User: The target is a VapC family toxin from a type II toxin-antitoxin system of Actinomycetota.

Target sequence: MPVVYAAGALLAAERGDDRFQTLHLHCLSQEICPIVPAPVLAQVWRDGARQARLSRALRGCVVEPTSEVVARNAGVLLGRSGTSDAVDAIVVTTAIHHAALVATSDPDDLNLLWGVSGARRKLSMFAF

Starting nanobody: EVQLVESGGGLVQAGGSLRLFCAASGFTFSDYFMAWLRQAPGKRREWVATIIIEGFTLYADSVKDRFTISRDNAKNTVSLQMNSLKPEDTAIYFCARAKSNVFTQDVSTFAYWGQGTQVTVSS

Co-folded model of the target and the binder:
Amino acid sequence: MPVVYAAGALLAAERGDDRFQTLHLHCLSQEICPIVPAPVLAQVWRDGARQARLSRALRGCVVEPTSEVVARNAGVLLGRSGTSDAVDAIVVTTAIHHAALVATSDPDDLNLLWGVSGARRKLSMFAF
Amino acid sequence: EVQLVESGGGLVQAGGSLRLFCAASGFTFSDYFMAWLRQAPGKRREWVATIIIEGFTLYADSVKDRFTISRDNAKNTVSLQMNSLKPEDTAIYFCARAKSNVFTQDVSTFAYWGQGTQVTVSS
């Protein structure tokens, strides 16, 4: 199963959260490279010299650029939901595209966006 | 209607083993994370283990490396293999499902559980 990391997952990595480590090590053992949408990285990256645990986690991930198609689809989600968190909408759009589970600290916000997406598949989430 | 029926509990000496079973019905079983909770006498219900998709499993620290959660989607069953049992494992064990497909250790997010099966570990 593909996995998408939202900012809450990367923050959990940074603080050494055991639940993050269990999920991340499981992904690595299954040769799954978790997908980090590039805007999510921008939310958490500050100074790599002081973010050693985050840097280590990112080595097992693929940072995915946000294409125009993804950006437009994310904007549609924001319009339908009446919300304004573009990065959450990009996370949801990315998860729909990859049929992925989302690791997040904001499962309710992502469920709202998923609910207006028209996706038939049930969103699976790992919450911190 | 969602139904979860636990079985396999009993009396066992410390160091022993038990295997619990849960029969599930009333929902598309393969679509949901499944969990075990437990409630010791005089204590609040606590999370024990969760099985996510494709055999990805998570455990409370107190049972890690001793308990193994598994599922059989063909039979709509969840199992909990409990090894190296300790007196503090004495509790009623519940098979549980959350309202939505979100993993959390917070017992309040589980919407469905059965009547439970008693496990008693003597010293």

How does this binder sit?

Reply: With each chain numbered sequentially, its CDR3 pairs backbone to backbone with a target strand, N101 and F103 hydrogen bonding to target M125, and F103 also to A127. In CDR2, F56 and L58 lie between the target's T22 helix and F126. In CDR1, Y32 meets target K122, and F33 covers target L101, S124 and M125. All structures and effects here are computed predictions, plausible but untested by experiment.

User: What does the binder swap F56L do?

Reply: Predicted affinity rises sharply, making this variant the incumbent, the design to beat. Leucine keeps target T22, L23 and H26 but gives up F126. Binder I53 moves from target M1 to H26, L58 reaches target R19, and V102 leaves target P107. The smaller side chain may let the loops settle differently.

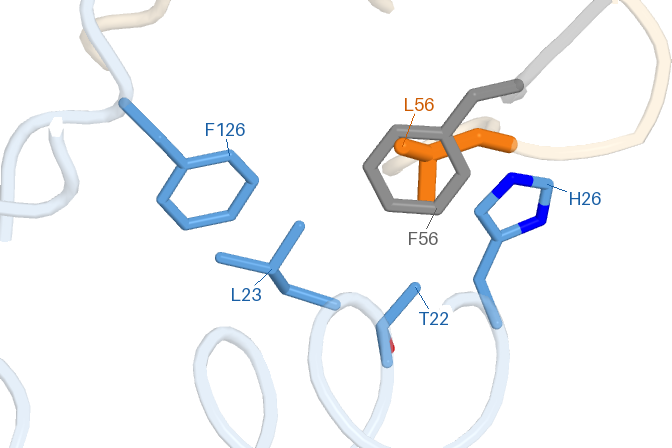
F56L, with the old side chain gray, the new one orange, and target T22, L23, H26 and F126 blue. Only one of the repeated predictions is pictured each time, with dashes for its possible hydrogen bonds; only those that persist from model to model count as bonds in the text.

User: And adding F33H with Q105I?

Reply: Computed binding goes up, and both swaps join the incumbent. Where glutamine only grazed target R19, isoleucine rests against R19, T22 and F126. Histidine keeps target S124 but leaves L101. The pose shifts, shedding some packing, while binder E54 gains a salt bridge to target R121 and a hydrogen bond to S124. Either swap could be responsible.

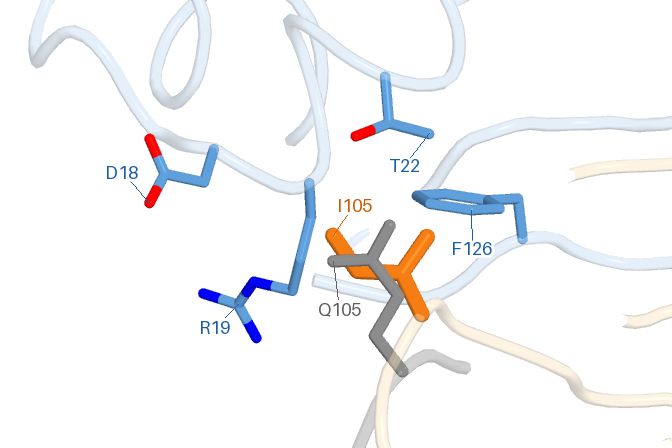
Q105I near target R19, T22 and F126, with the old binder laid onto the new pose.

User: What about I105D?

Reply: The modelled interaction gets weaker, so I105 stays. Aspartate touches target R19 and hydrogen bonds to T22, but loses F126. A polar bond seems a poor trade for nonpolar contact with that ring.

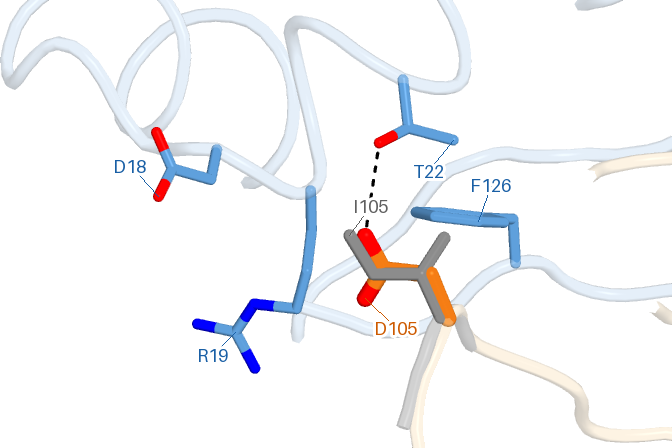
I105D beside target R19, T22 and F126.

User: How do H33F and V102T fare together?

Reply: Predicted affinity falls steeply, and neither is kept. Position 33 still meets target S124, and 102 still meets target P107, M125 and A127, but binder E54 loses its salt bridge and hydrogen bond. That loss may matter, as may placing threonine's hydroxyl on a nonpolar patch.

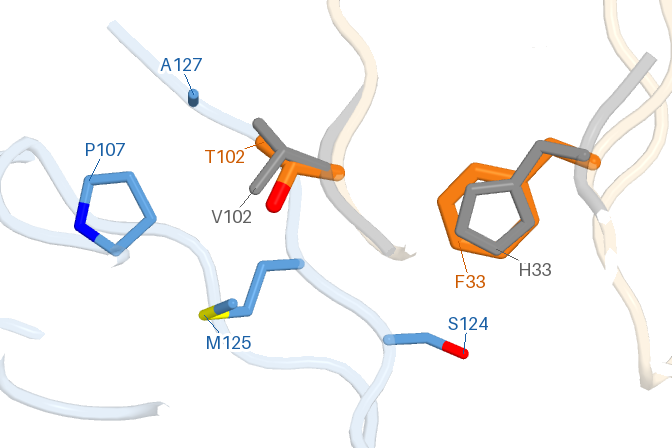
V102T and H33F with target P107, S124, M125 and A127.

User: And H33G with F103V?

Reply: This pair is predicted to impair binding severely and is dropped. Glycine, lacking a side chain, loses target S124. Valine preserves the backbone bonds to target M125 and A127 but not the ring's packing against M125 and F126. Both losses could contribute.

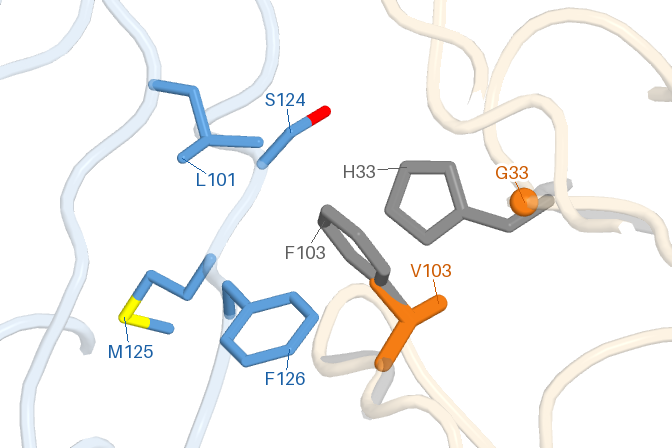
F103V and H33G with target L101, S124, M125 and F126.

User: What does F103V do alone?

Reply: Computed binding goes down, so F103 remains. Valine holds the backbone bonds and here touches target F126, but no longer packs against M125. The milder decline suggests that H33G adds its own cost in the paired variant.

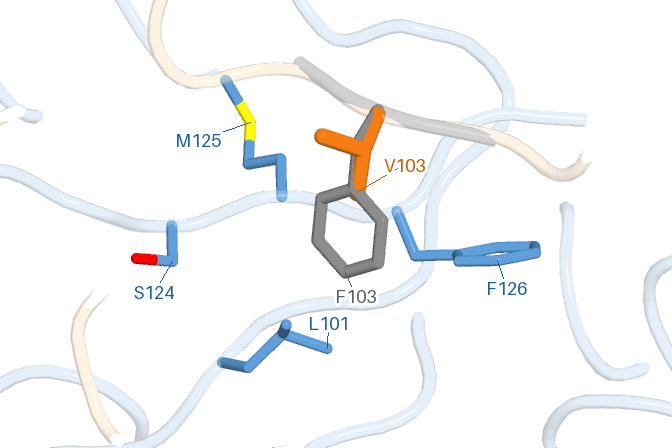
F103V near target M125 and F126.

User: What about H33F with I105F?

Reply: Predicted affinity falls, and the incumbent stands. F33 keeps target S124, while F105 adds target L23 and F128 to isoleucine's contacts. However, binder V102 and F103 both lose packing against target M125. The bulkier ring may unsettle CDR3, though its effect cannot be separated from that of H33F.

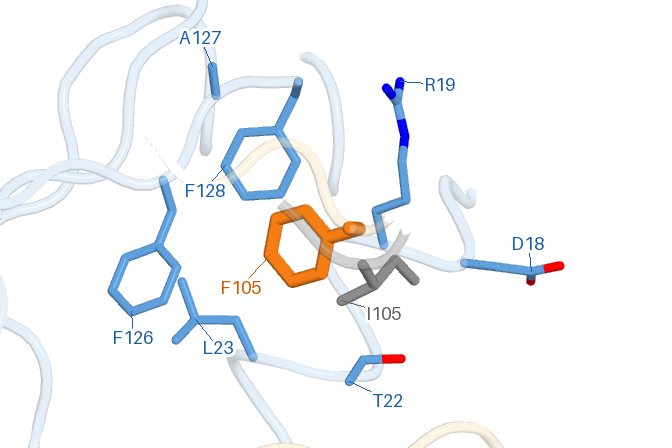
I105F among target R19, T22, L23, F126 and F128.

User: And I105E?

Reply: The modelled interaction gets much weaker, so isoleucine stays. Glutamate keeps target R19 and T22 but loses F126, forming no salt bridge with the arginine. As with aspartate, stripping water from a charge probably costs more than this site repays.

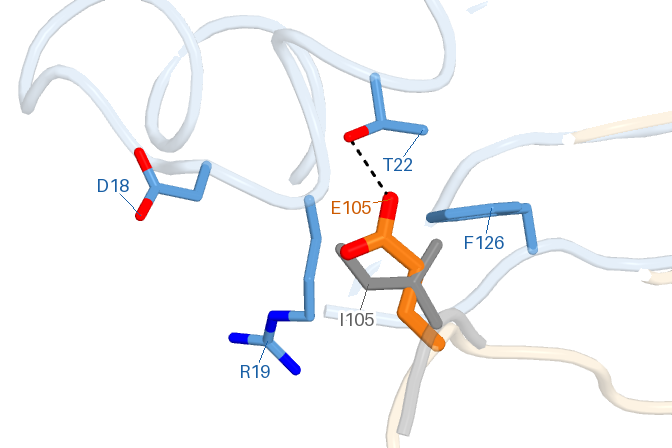
I105E beside target D18, R19, T22 and F126.

User: What happens with L56V and F103N?

Reply: Computed binding goes far down, and both are discarded. In the incumbent, L56 touches target M1 and H26, and F103 lies against target M125 and F126. The variant cannot be placed reliably on the target, so there are no new contacts to interpret.

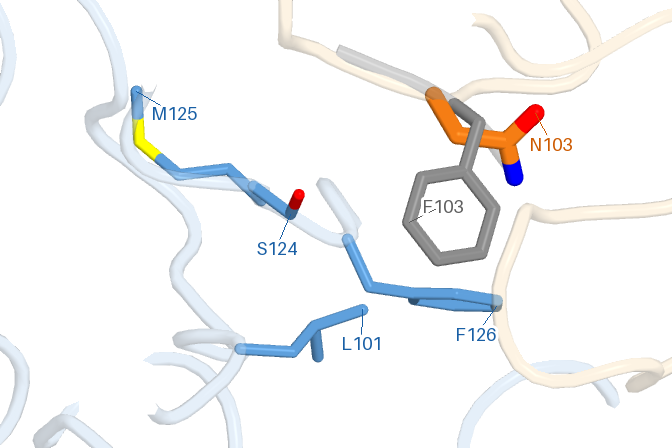
F103N with target L101, S124, M125 and F126.

User: How about L56F with V102Y?

Reply: Predicted affinity rises, and this variant becomes the incumbent. F56 adds target L23 and L101 to M1 and H26. Tyrosine meets the same target P107, M125 and A127 as valine, perhaps covering them more fully. Since leucine is favored at 56 in the starting design, either tyrosine carries this gain or the shifted pose now suits phenylalanine.

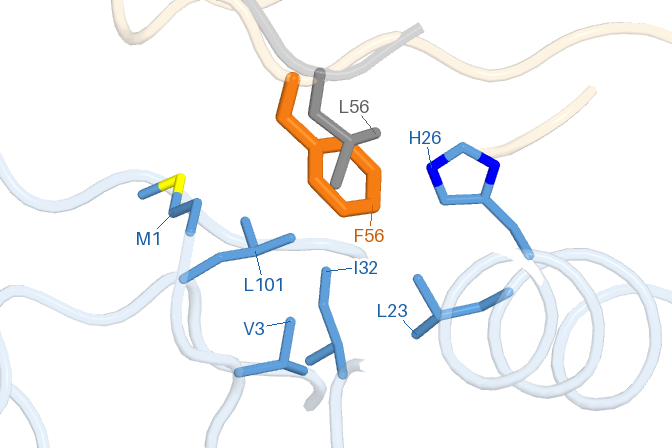
L56F among target M1, L23, H26 and L101.

User: And D31E with Y102M?

Reply: The modelled interaction gets weaker, so neither carries forward. Glutamate adds a salt bridge to the existing contact with target K122, and methionine retains target P107, M125 and A127. A flexible chain may cover that patch less well than a ring, but the contacts alone don't explain the decline.

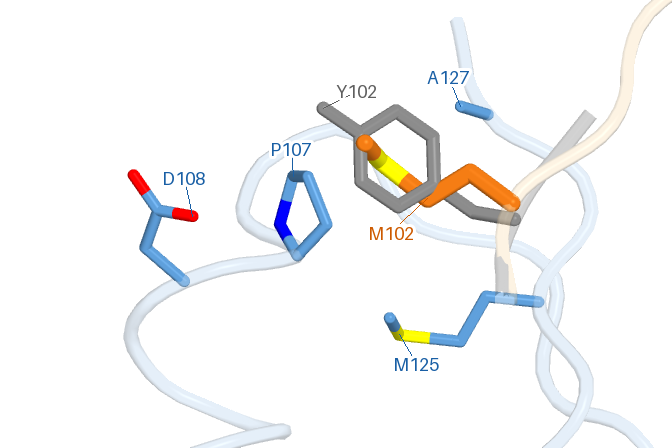
Y102M near target P107, M125 and A127.

User: What if D31E comes with I53N?

Reply: Computed binding is about level, and the incumbent stays. E31 again forms a salt bridge with target K122, while position 53 trades packing on that lysine for a hydrogen bond to target S124. The swaps may each be neutral, or may cancel.

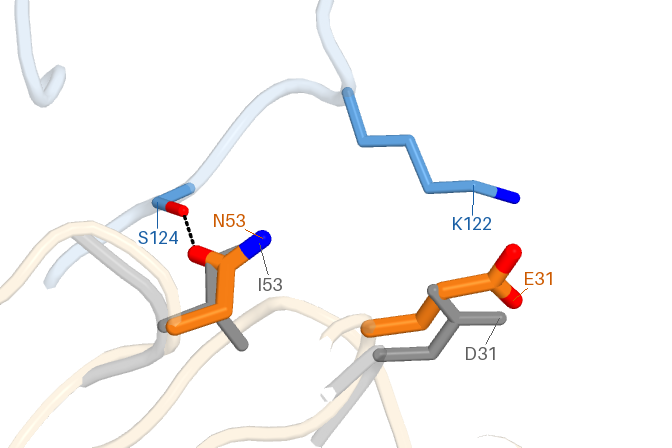
D31E and I53N beside target K122 and S124.

User: What does Y102W do?

Reply: Predicted affinity is essentially unchanged, so tyrosine remains. Tryptophan lies on the same target P107, M125 and A127, suggesting that a broad aromatic face matters more here than tyrosine's hydroxyl.

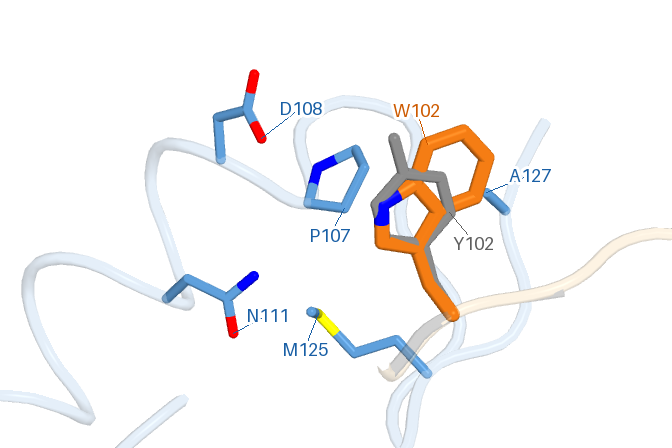
Y102W near target P107, M125 and A127.

User: And F103Y?

Reply: It is predicted to impair binding greatly, and F103 is retained. Tyrosine keeps the backbone bonds and the packing against target M125 and F126. Elsewhere, binder D31 loses target K122 and binder W47 gains target T22. These changes hardly explain so large an effect; perhaps the hydroxyl lacks room or a partner.

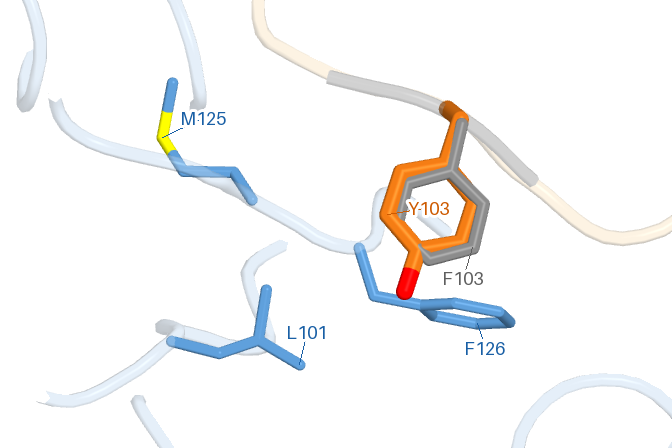
F103Y with target L101, M125 and F126.

User: How do I52L and T104Q fare?

Reply: Computed binding goes down sharply, and neither is adopted. Residue 52 moves from target M1 to L101. Glutamine touches target A127 but loses threonine's hydrogen bond to its backbone, and binder D31 leaves target K122. The missing bond may loosen the strand pairing, though neither swap is tested alone.

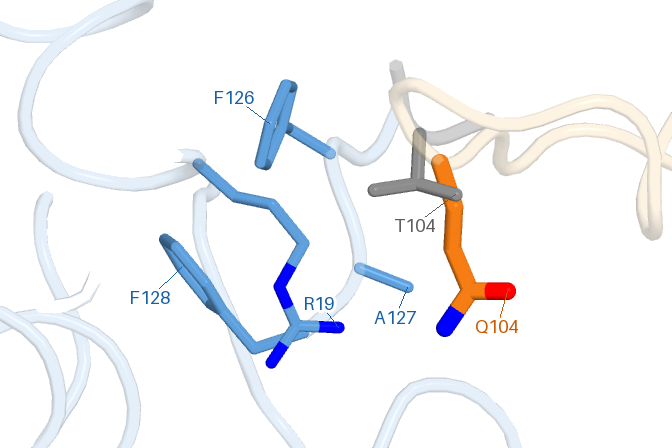
T104Q near target R19, F126, A127 and F128.

User: What about L58P with Y59F?

Reply: Predicted affinity falls a long way, leaving the incumbent in place. Leucine spans target T22, H26 and F126, whereas proline reaches only H26 and may distort the backbone. Either ring at 59 merely brushes target T22, so L58P is the likelier cause.

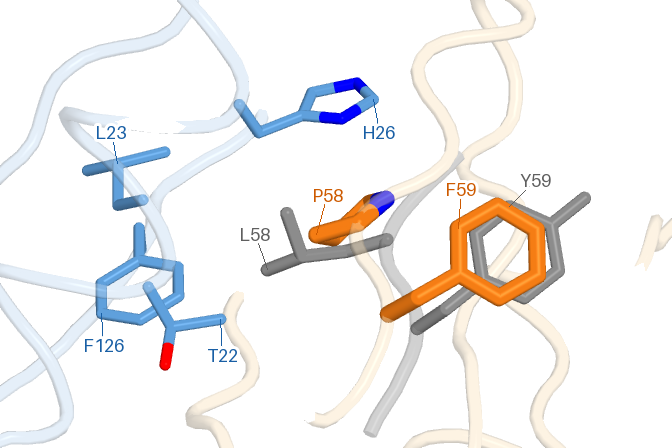
L58P and Y59F beside target T22, H26 and F126.

User: And T57V?

Reply: The modelled interaction holds about steady, and T57 stays. This position hydrogen bonds to target H26 through its own backbone, which valine does too, so the side chain's hydroxyl appears dispensable.

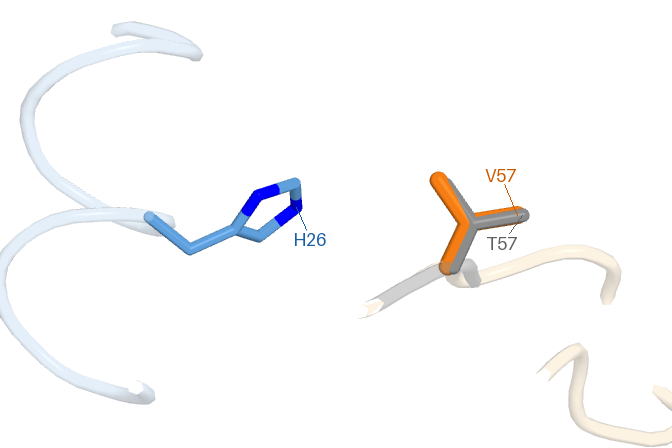
T57V beside target H26.

User: What does L58G do?

Reply: The modelled interaction gets far weaker, so leucine is kept. Glycine loses target T22, H26 and F126, while binder I52 and F56 lose target M1 and L101, respectively. As the proline variant also suggests, leucine seems to provide an important bridge between the target's helix and strand.

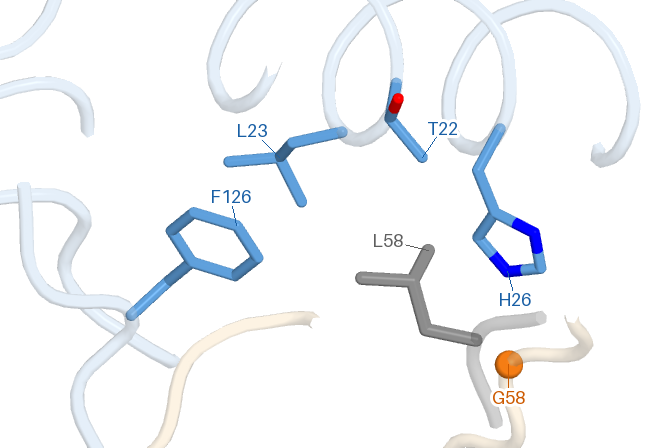
L58G near target T22, H26 and F126.

User: Which design comes out best overall?

Reply: The incumbent carrying F33H, V102Y and Q105I, with position 56 back at phenylalanine. Its predicted affinity is far above the start's, and its interface is modelled with confidence.

Final sequence: EVQLVESGGGLVQAGGSLRLFCAASGFTFSDYHMAWLRQAPGKRREWVATIIIEGFTLYADSVKDRFTISRDNAKNTVSLQMNSLKPEDTAIYFCARAKSNYFTIDVSTFAYWGQGTQVTVSS

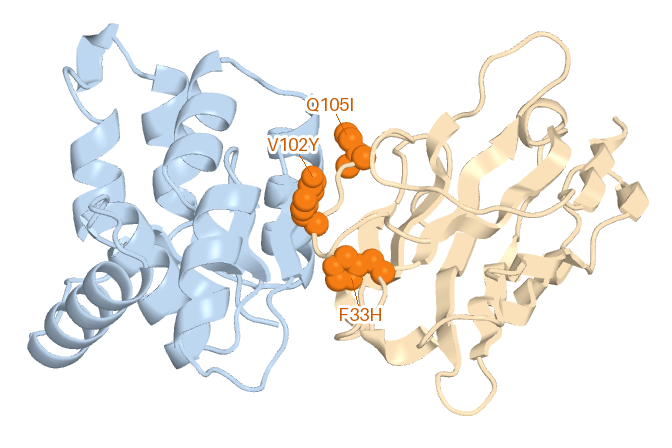
The whole final complex, with the target pale blue, the binder pale orange, and side chains that differ from the start as orange spheres.

User: What does this target want from a binder?

Reply: The predictions favor a CDR3 that pairs with the target strand at M125 and A127, surrounded by fitted nonpolar side chains. On the binder, that means phenylalanine at 103, tyrosine or tryptophan at 102 over target P107, and isoleucine at 105 and leucine at 58 against target T22 and F126.

With less certainty, they favor binder T104 for its hydrogen bond to the target backbone, and H33 in a pose where E54 reaches target R121 and S124. Binder position 56 takes leucine or phenylalanine, depending on the accompanying swaps.

They disfavor acids at 105, valine or tyrosine at 103, and glycine or probably proline at 58. An added salt bridge or hydrogen bond does not guarantee higher predicted affinity, especially when nonpolar packing is given up for it.